# Recognizing a leucine-rich helix in a phage head-tail joining domain

A tryptophan stands among the leucines of a helix near the N-terminus of the target, a phage head-tail joining protein domain-containing protein from Aureliella helgolandensis. Together these residues form a nonpolar surface, which gives way to threonine, lysine and arginine toward the end of the helix.

Target sequence: MPNAPALTLQKLLWRTLLKTRGVLVTYKATGFLIAELKVVFTRPGEDQVDMSDNFSLVSKQWDVLIDPATLVNPAGTPIEPELGHAITKIDGTVYRVQSGDGSRNCWRWSDGLQTWRRTHTVID

Starting design, a 64-residue helical minibinder: QLVENDVEFITEVAMYIKKKNPGLSKIEVLKIAYDKLPAIIGEPMDLSEDEMVERASKKWDAEQ

Co-folded model of the target and the binder:
């Protein structure tokens, strides 16, 4: 049997979600690209909906779940999502990294175990 | 989205929950797993809970 890490339910949910709903994208960061990054697209939570009365804007908002171990610069140093970054699906759809709450925070942890970066985006 | 992928998610998660909680019934763990997916993706499922649980239950039985 494979050498399984100690799993919590939350880690299992994310692993299984990646397996069943993961999508390959190109992540454009400042000065470099990460090709074939596997991520999960989700809708913002209800608290994100309360930040906007504009239904057209809300319908274009997506959160992108990204494994922090895969979001690294060419030197292998972890990076965080920030304004100016973009995520492109194979079909060419571009999701621009955007602050969800008017602060500098373009992302938040997916859970209390800090499993994945939930990156706030809007369709370009 | 493909219903088959969501059925796989529900089946796999339910089997894990059952392993960790042997006192819960198969149907109980399937319903728990079903509840997780729409909460995470922020979208309703294409099929009802009963239909998805039934399909996942059949997939579970086929994997025995």
């Amino acid at each position: 049997m494979p050498n399984a890490p100690a799993l919590t339910l939350q880690k299992l949910l994310w692993r299984t979600l990646l397996k069943t709903r993961g999508v390959l994208v190109t992540y454009k960061a400042t000065g470099f690209l990460i090709a074939e990054l596997k991520v999960v697209f989700t809708r913002p939570g209800e608290d994100q909906v309360d930040m906007s009365d504009n239904f057209s804007l809300v319908s274009k908002q997506w959160d992108v779940l990204i494994d922090p171990a895969t979001l690294v610069n060419p030197a292998g140093t972890p990076i965080e999502p920030e304004l100016g970054h973009a995520i492109t699906k194979i079909d060419g759809t571009v999701y621009r990294v955007q602050s969800g709450d008017g602060s500098r925070n373009c992302w938040r942890w997916s859970d209390g175990l800090q499993t994945w970066r939930r990156t706030h985006t809007v369709i370009d | 989205q493909l219903v088959e992928n969501d059925v796989e998610f529900i089946t796999e998660v339910a089997m894990y929950i059952k392993k960790k909680n042997p006192g819960l019934s198969k149907i109980e763990v399937l319903k728990i797993a079903y509840d997780k997916l729409p909460a995470i993706i922020g979208e309703p499922m294409d099929l009802s809970e009963d239909e998805m649980v039934e399909r996942a239950s059949k997939k579970w039985d086929a994997e025995q």

All structures and outcomes described here are computed predictions, and none has been tested in the laboratory.

The binder's first helix sets Phe9, Val13 and Tyr16 along the target helix, while its Asp6, Glu8 and Glu12 meet the positive charges. Its second helix contributes Lys36, Ile40 and Ile41. Each step makes swaps in the reference, meaning the best design so far, and is judged against it.

## 1. D6L and E43Q

Together, D6L and E43Q are predicted to destabilize the complex greatly. In the reference, binder Asp6 forms a salt bridge with target Arg21, and binder Glu43, in a loop, grazes target Arg43. Both swaps remove a negative charge beside an arginine, and the variant has no reliably modelled position on the target. The lost bridge is a plausible cause, although the swaps cannot be separated. Neither is kept.

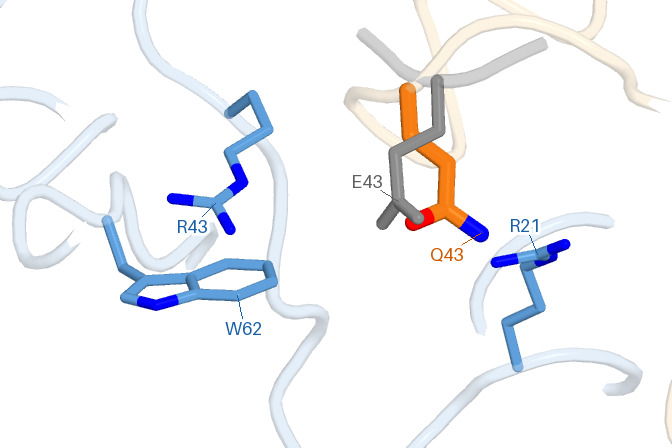
E43Q near target Arg21, Arg43 and Trp62, with the variant laid onto the reference pose, the old side chain gray, the new one orange and target residues blue. The close-ups each come from a single predicted structure, whose polar contacts are dashed; some don't hold up in repeat predictions, and the text doesn't count them.

## 2. E8M and L37K

E8M with L37K is expected to reduce affinity. Binder Glu8 pairs with target Lys19 and rests against Thr20, while binder Leu37 lies just within reach of target Leu17. Methionine cannot keep the ion pair, and lysine brings a charge toward a nonpolar patch. Either could be costly, but the new contacts are uncertain. The reference stands.

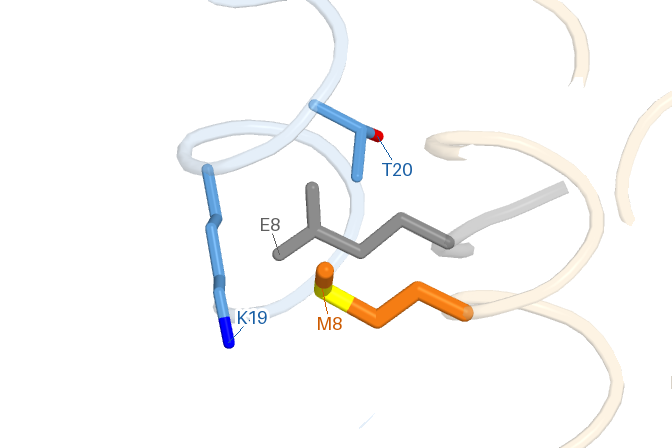
E8M beside target Lys19 and Thr20.

## 3. Y16I and I40H

The swaps Y16I and I40H are expected to hurt, and are dropped. Binder Tyr16 lies against target Leu7, Leu9 and Leu12 and hydrogen-bonds to the Leu7 backbone. Binder Ile40 covers target Leu13, Trp14 and Leu17. No dependable arrangement emerges for the variant. Isoleucine lacks tyrosine's reach and hydroxyl, and histidine is more polar than isoleucine, so both patches may be less well covered.

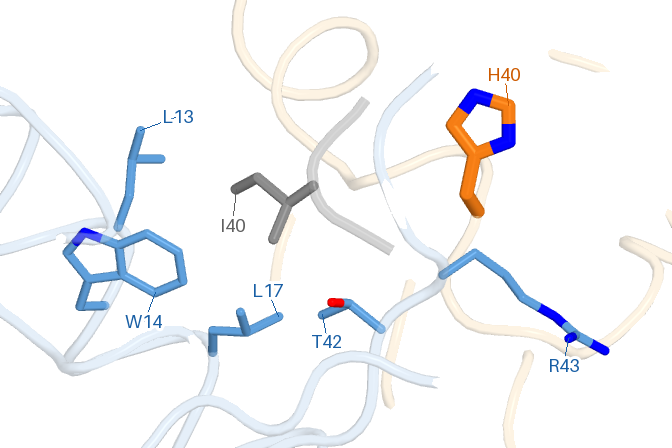
I40H laid onto the reference pose, near target Leu13, Trp14 and Leu17.

## 4. D6R and I41L

A large loss of affinity is expected from D6R with I41L. Both binder positions originally meet target Arg21, Asp6 through its charge and Ile41 through packing. The variant cannot be placed with confidence. Arginine at position 6 would set like charges together, a harsher change than exchanging isoleucine for its isomer, but the share of each swap is unknown. The reference is unchanged.

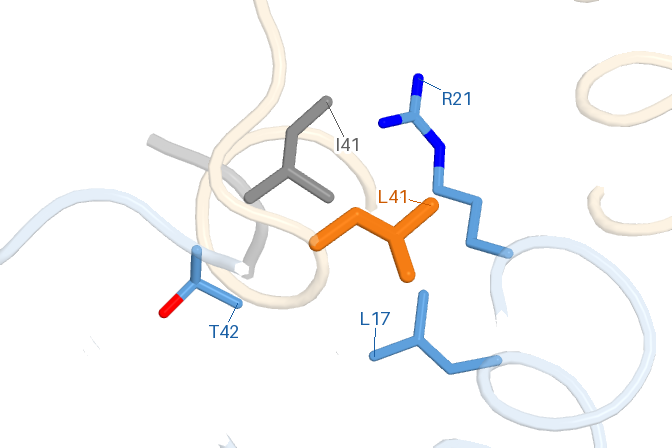
I41L superimposed on the reference pose, with target Leu17, Arg21 and Thr42.

## 5. F9M and Y16K

F9M and Y16K are predicted to destabilize the complex severely, and are set aside. Binder Phe9 sits at the center of the interface, spanning target Leu13, Thr16, Leu17 and Thr20, and binder Tyr16 covers the leucines nearer the target's N-terminus. Trading broad, rigid rings for flexible chains, one of them charged, probably loosens this packing, though the resulting geometry is unresolved.

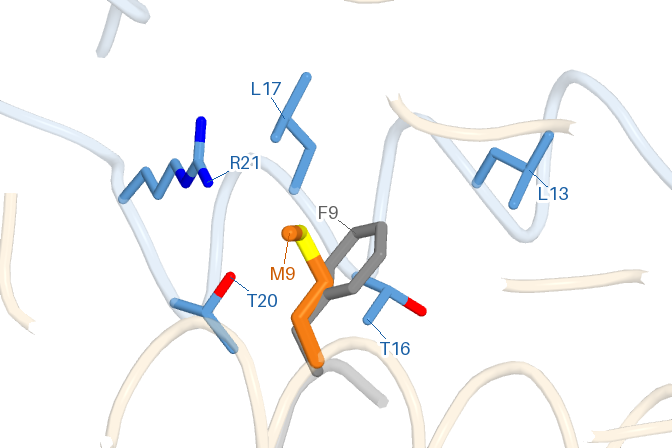
F9M among target Leu13, Thr16, Leu17 and Thr20.

## 6. N5D and I40Q

Combining N5D with I40Q is expected to reduce affinity. Binder Asn5 hydrogen-bonds to the backbone of target Thr20, and an aspartate side chain cannot act as a donor as asparagine can. Glutamine at binder position 40, like histidine earlier, offers a polar group to target Leu13, Trp14 and Leu17. Without a trustworthy model of the new interface, both remain possible explanations. Neither swap is retained.

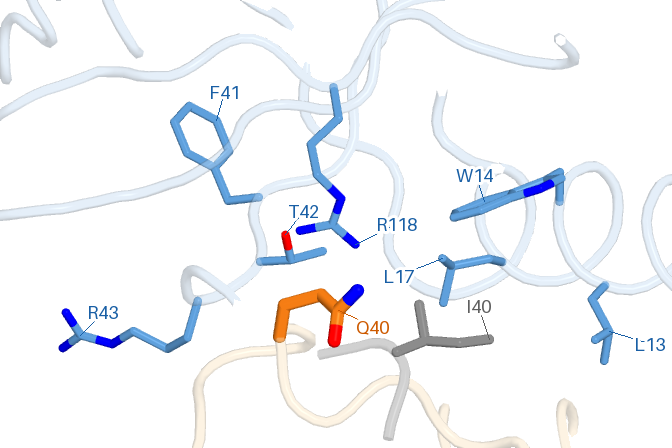
I40Q laid onto the reference pose, with target residues including Leu13, Trp14, Leu17 and Arg118.

## 7. V13L and Y16I

V13L with Y16I is expected to hurt badly. Binder Val13 fits against target Leu13 and Thr16, where a longer leucine may crowd the helices. One turn along the binder, position 16 again loses its ring and hydroxyl. The variant finds no convincing placement, and the starting design remains the reference.

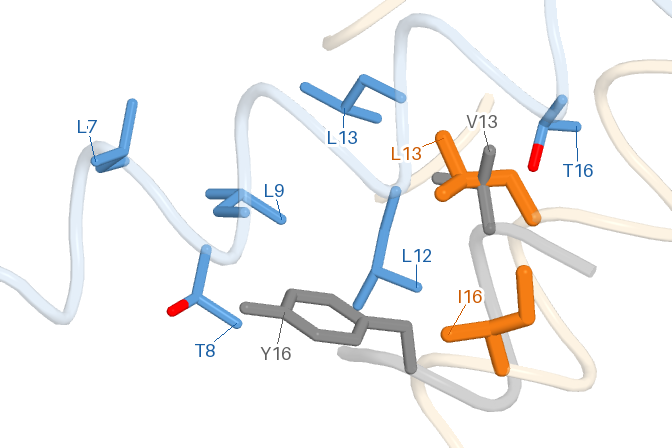
V13L and Y16I facing target Leu7, Leu9, Leu12, Leu13 and Thr16.

## 8. I40M and I41L

I40M and I41L are predicted to stabilize the complex greatly. At the end of the binder's second helix, Met40 keeps contact with target Leu13 and Leu17 but leaves Trp14. Where Ile41 leaned on target Arg21, Leu41 meets target Leu17, and its backbone hydrogen-bonds to target Arg118. Binder Glu43 also gains a hydrogen bond to target Thr42.

The interface thus extends onto the target's strands. Both new side chains are nonpolar but lack isoleucine's branch next to the backbone, which may let this helix end settle closer. Since I41L also appears in step 4, the loss there more likely reflects D6R, or a need for Met40 alongside it. Both swaps enter the new reference.

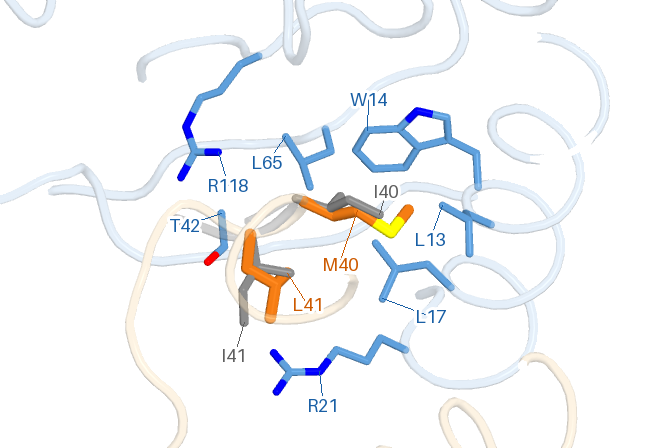
I40M and I41L, with the old binder laid onto the new pose, near target Leu13, Leu17, Thr42 and Arg118.

## 9. L37M and L41H

The pair L37M and L41H is expected to reduce affinity sharply, and is discarded. Binder Leu37 only brushes target Leu17, whereas binder Leu41 packs against it and holds its own backbone to target Arg118. A flat, polar histidine may not fit this nonpolar seat. The variant's placement is uncertain, however, and Met37 could contribute.

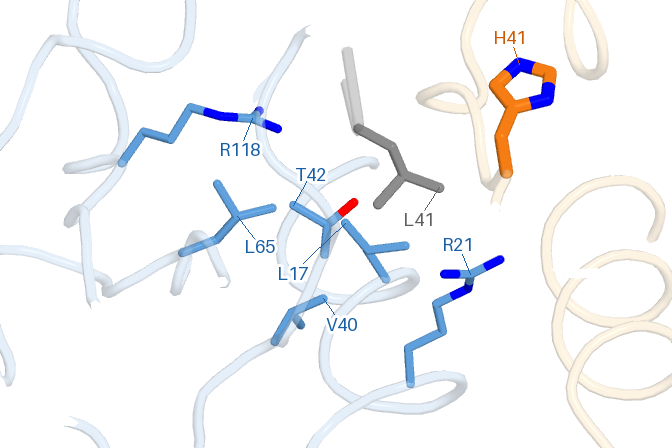
L41H overlaid on the reference pose, among target Leu17, Val40, Thr42, Leu65 and Arg118.

## 10. F9I and Y16M

Strong destabilization of the complex is predicted for F9I with Y16M. In the reference, binder Phe9 still spans target Leu13, Thr16, Leu17 and Thr20, and binder Tyr16 covers target Leu9 and Leu12. Both replacements are nonpolar, yet no well-defined complex results. Together with step 5, this suggests that ring shape matters at one or both positions. The rings stay.

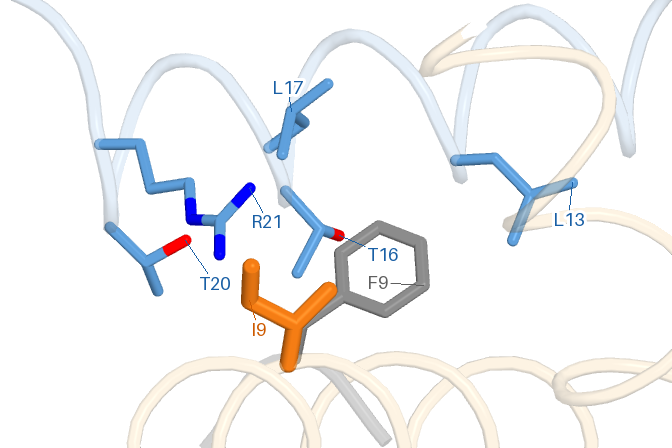
F9I opposite target Leu13, Thr16, Leu17 and Thr20.

## 11. E8D and L41I

E8D with L41I is expected to hurt. Binder Glu8 rests on target Thr20, which the shorter Asp8 hardly reaches. Binder Ile41 touches target Leu17 and Thr42 but lacks the backbone hydrogen bond that Leu41 makes to target Arg118. Side-chain branching may therefore influence where the backbone lies, although the weaker contact at position 8 could also matter. Glu8 and Leu41 are retained.

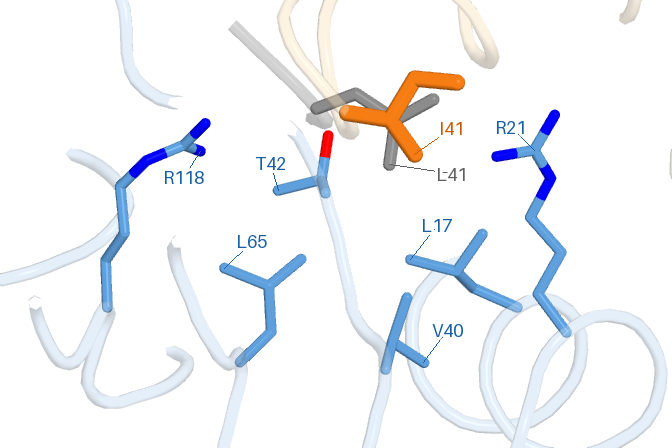
L41I surrounded by target Leu17, Val40, Thr42, Leu65 and Arg118.

## 12. M40I and A56V

Affinity is expected to fall steeply with M40I and A56V. Binder Met40 lies on target Leu13 and Leu17. Ile40 instead meets target Trp116 and makes a backbone hydrogen bond to Arg118, while binder Tyr16 gains contact with target Thr8. These additions apparently do not repay the lost leucine packing. Binder position 56, in the third helix, has no lasting target contact in either form, but a bulkier valine could disturb the binder's own fold. The reference holds.

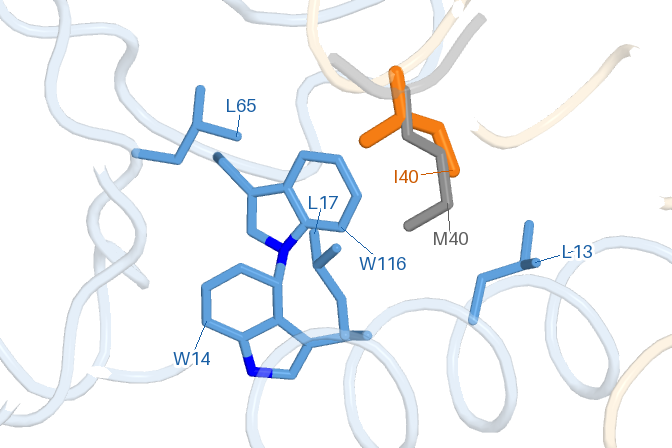
M40I near target Leu13, Trp14, Leu17, Leu65 and Trp116.

## 13. F9D and G42S

F9D and G42S are predicted to destabilize the complex greatly, and neither is kept. Aspartate at binder position 9 would put a small, charged group where a ring covers target Leu13 and Leu17, and stripping water from a charge is costly. Binder Gly42 skims target Gly45 and Arg118 from a loop that may need glycine's flexibility. Both explanations are inferences, as the variant's contacts cannot be assigned.

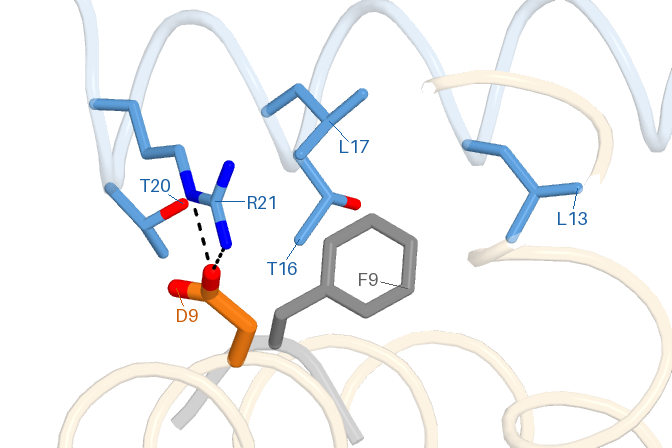
F9D beside target Leu13, Thr16, Leu17 and Thr20.

## 14. N5A and E12T

N5A with E12T is expected to enhance affinity. Binder Ala5 stays against target Thr20 but gives up Asn5's hydrogen bond. Binder Thr12 stays against target Thr16 but gives up Glu12's salt bridge to target Lys19, which in this variant pairs with binder Glu8.

The lost contacts do not explain the gain. Exposed polar bonds may be worth little in competition with water, and alanine may favor the binder's helix. Both swaps are carried forward in the new reference.

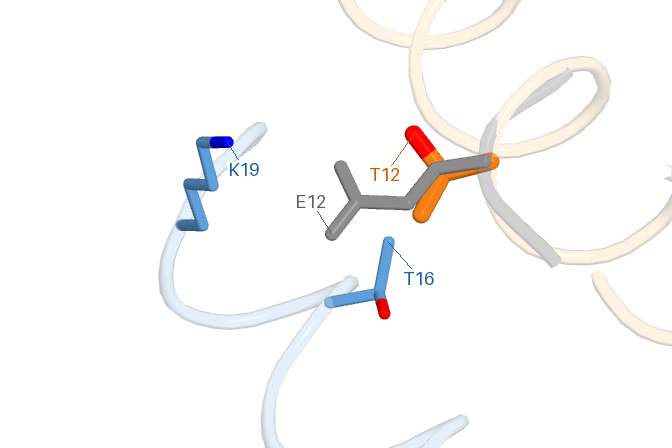
E12T next to target Thr16 and Lys19.

## 15. E49K and R55Y

The swaps E49K and R55Y are expected to hurt. Both lie in the binder's third helix, with no persistent target contact before or after, so the interface offers no explanation. Altered charge pairing within the binder is one possibility. The reference is kept.

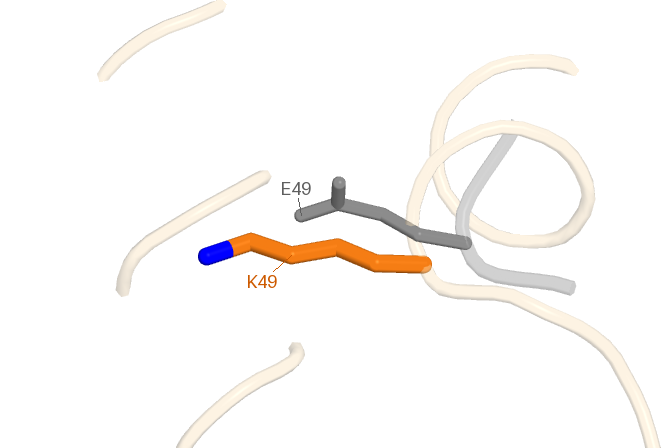
E49K, with no target residue close enough to be drawn.

## 16. Q1S and I10V

Reduced affinity is predicted for Q1S with I10V, and they are not adopted. Neither the binder's N-terminal residue nor position 10 in its first helix steadily touches the target in either version. The smaller valine might weaken the packing that supports this helix, but the contacts leave the cause open.

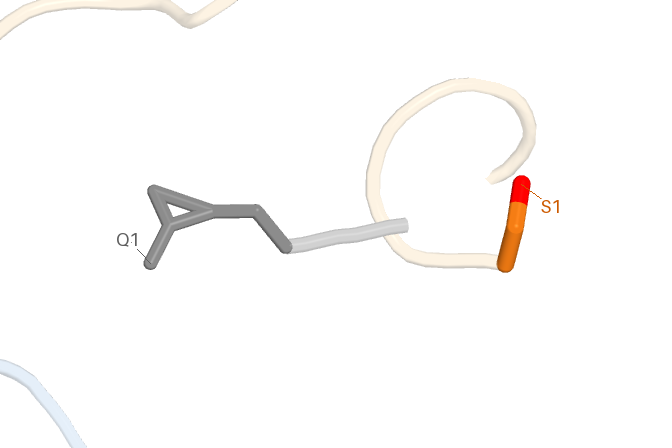
Q1S, with the old binder laid onto the new pose and no target residue near enough to be drawn.

## The resulting design

The best design is that of step 14, carrying N5A, E12T, I40M and I41L. Its interface is modelled with confidence, and its complex is predicted to be far more stable than the starting one.

Final sequence: QLVEADVEFITTVAMYIKKKNPGLSKIEVLKIAYDKLPAMLGEPMDLSEDEMVERASKKWDAEQ

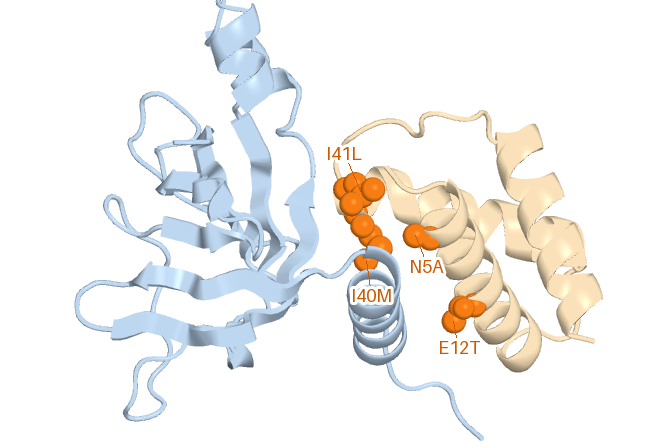
The whole final complex, with the target pale blue, the binder pale orange and the side chains that differ from the start as orange spheres.

## What this target wants from a binder

The predictions favor a nonpolar face shaped to the target helix. Binder Phe9 covers target Leu13, Thr16 and Leu17, with the compact Val13 beside it, and binder Tyr16 covers target Leu9 and Leu12. At binder positions 40 and 41, methionine and leucine are favored over a pair of isoleucines. They share target Leu17, reach target Trp116 and Thr42 respectively, and present their backbone to target Arg118.

Around this core, the favored design keeps acidic side chains: binder Asp6 for target Arg21, Glu8 for target Lys19, and Glu43 for target Thr42 and Arg43. Smaller, neutral residues serve at binder positions 5 and 12, so not every polar contact needs preserving.

Because the swaps come in pairs, preferences at single positions remain inferences. Within that limit, the predictions argue against removing the rings at binder positions 9 and 16, losing or reversing the charge at 6, placing polar side chains at 40 or 41, and assuming that residues away from the interface can be changed freely.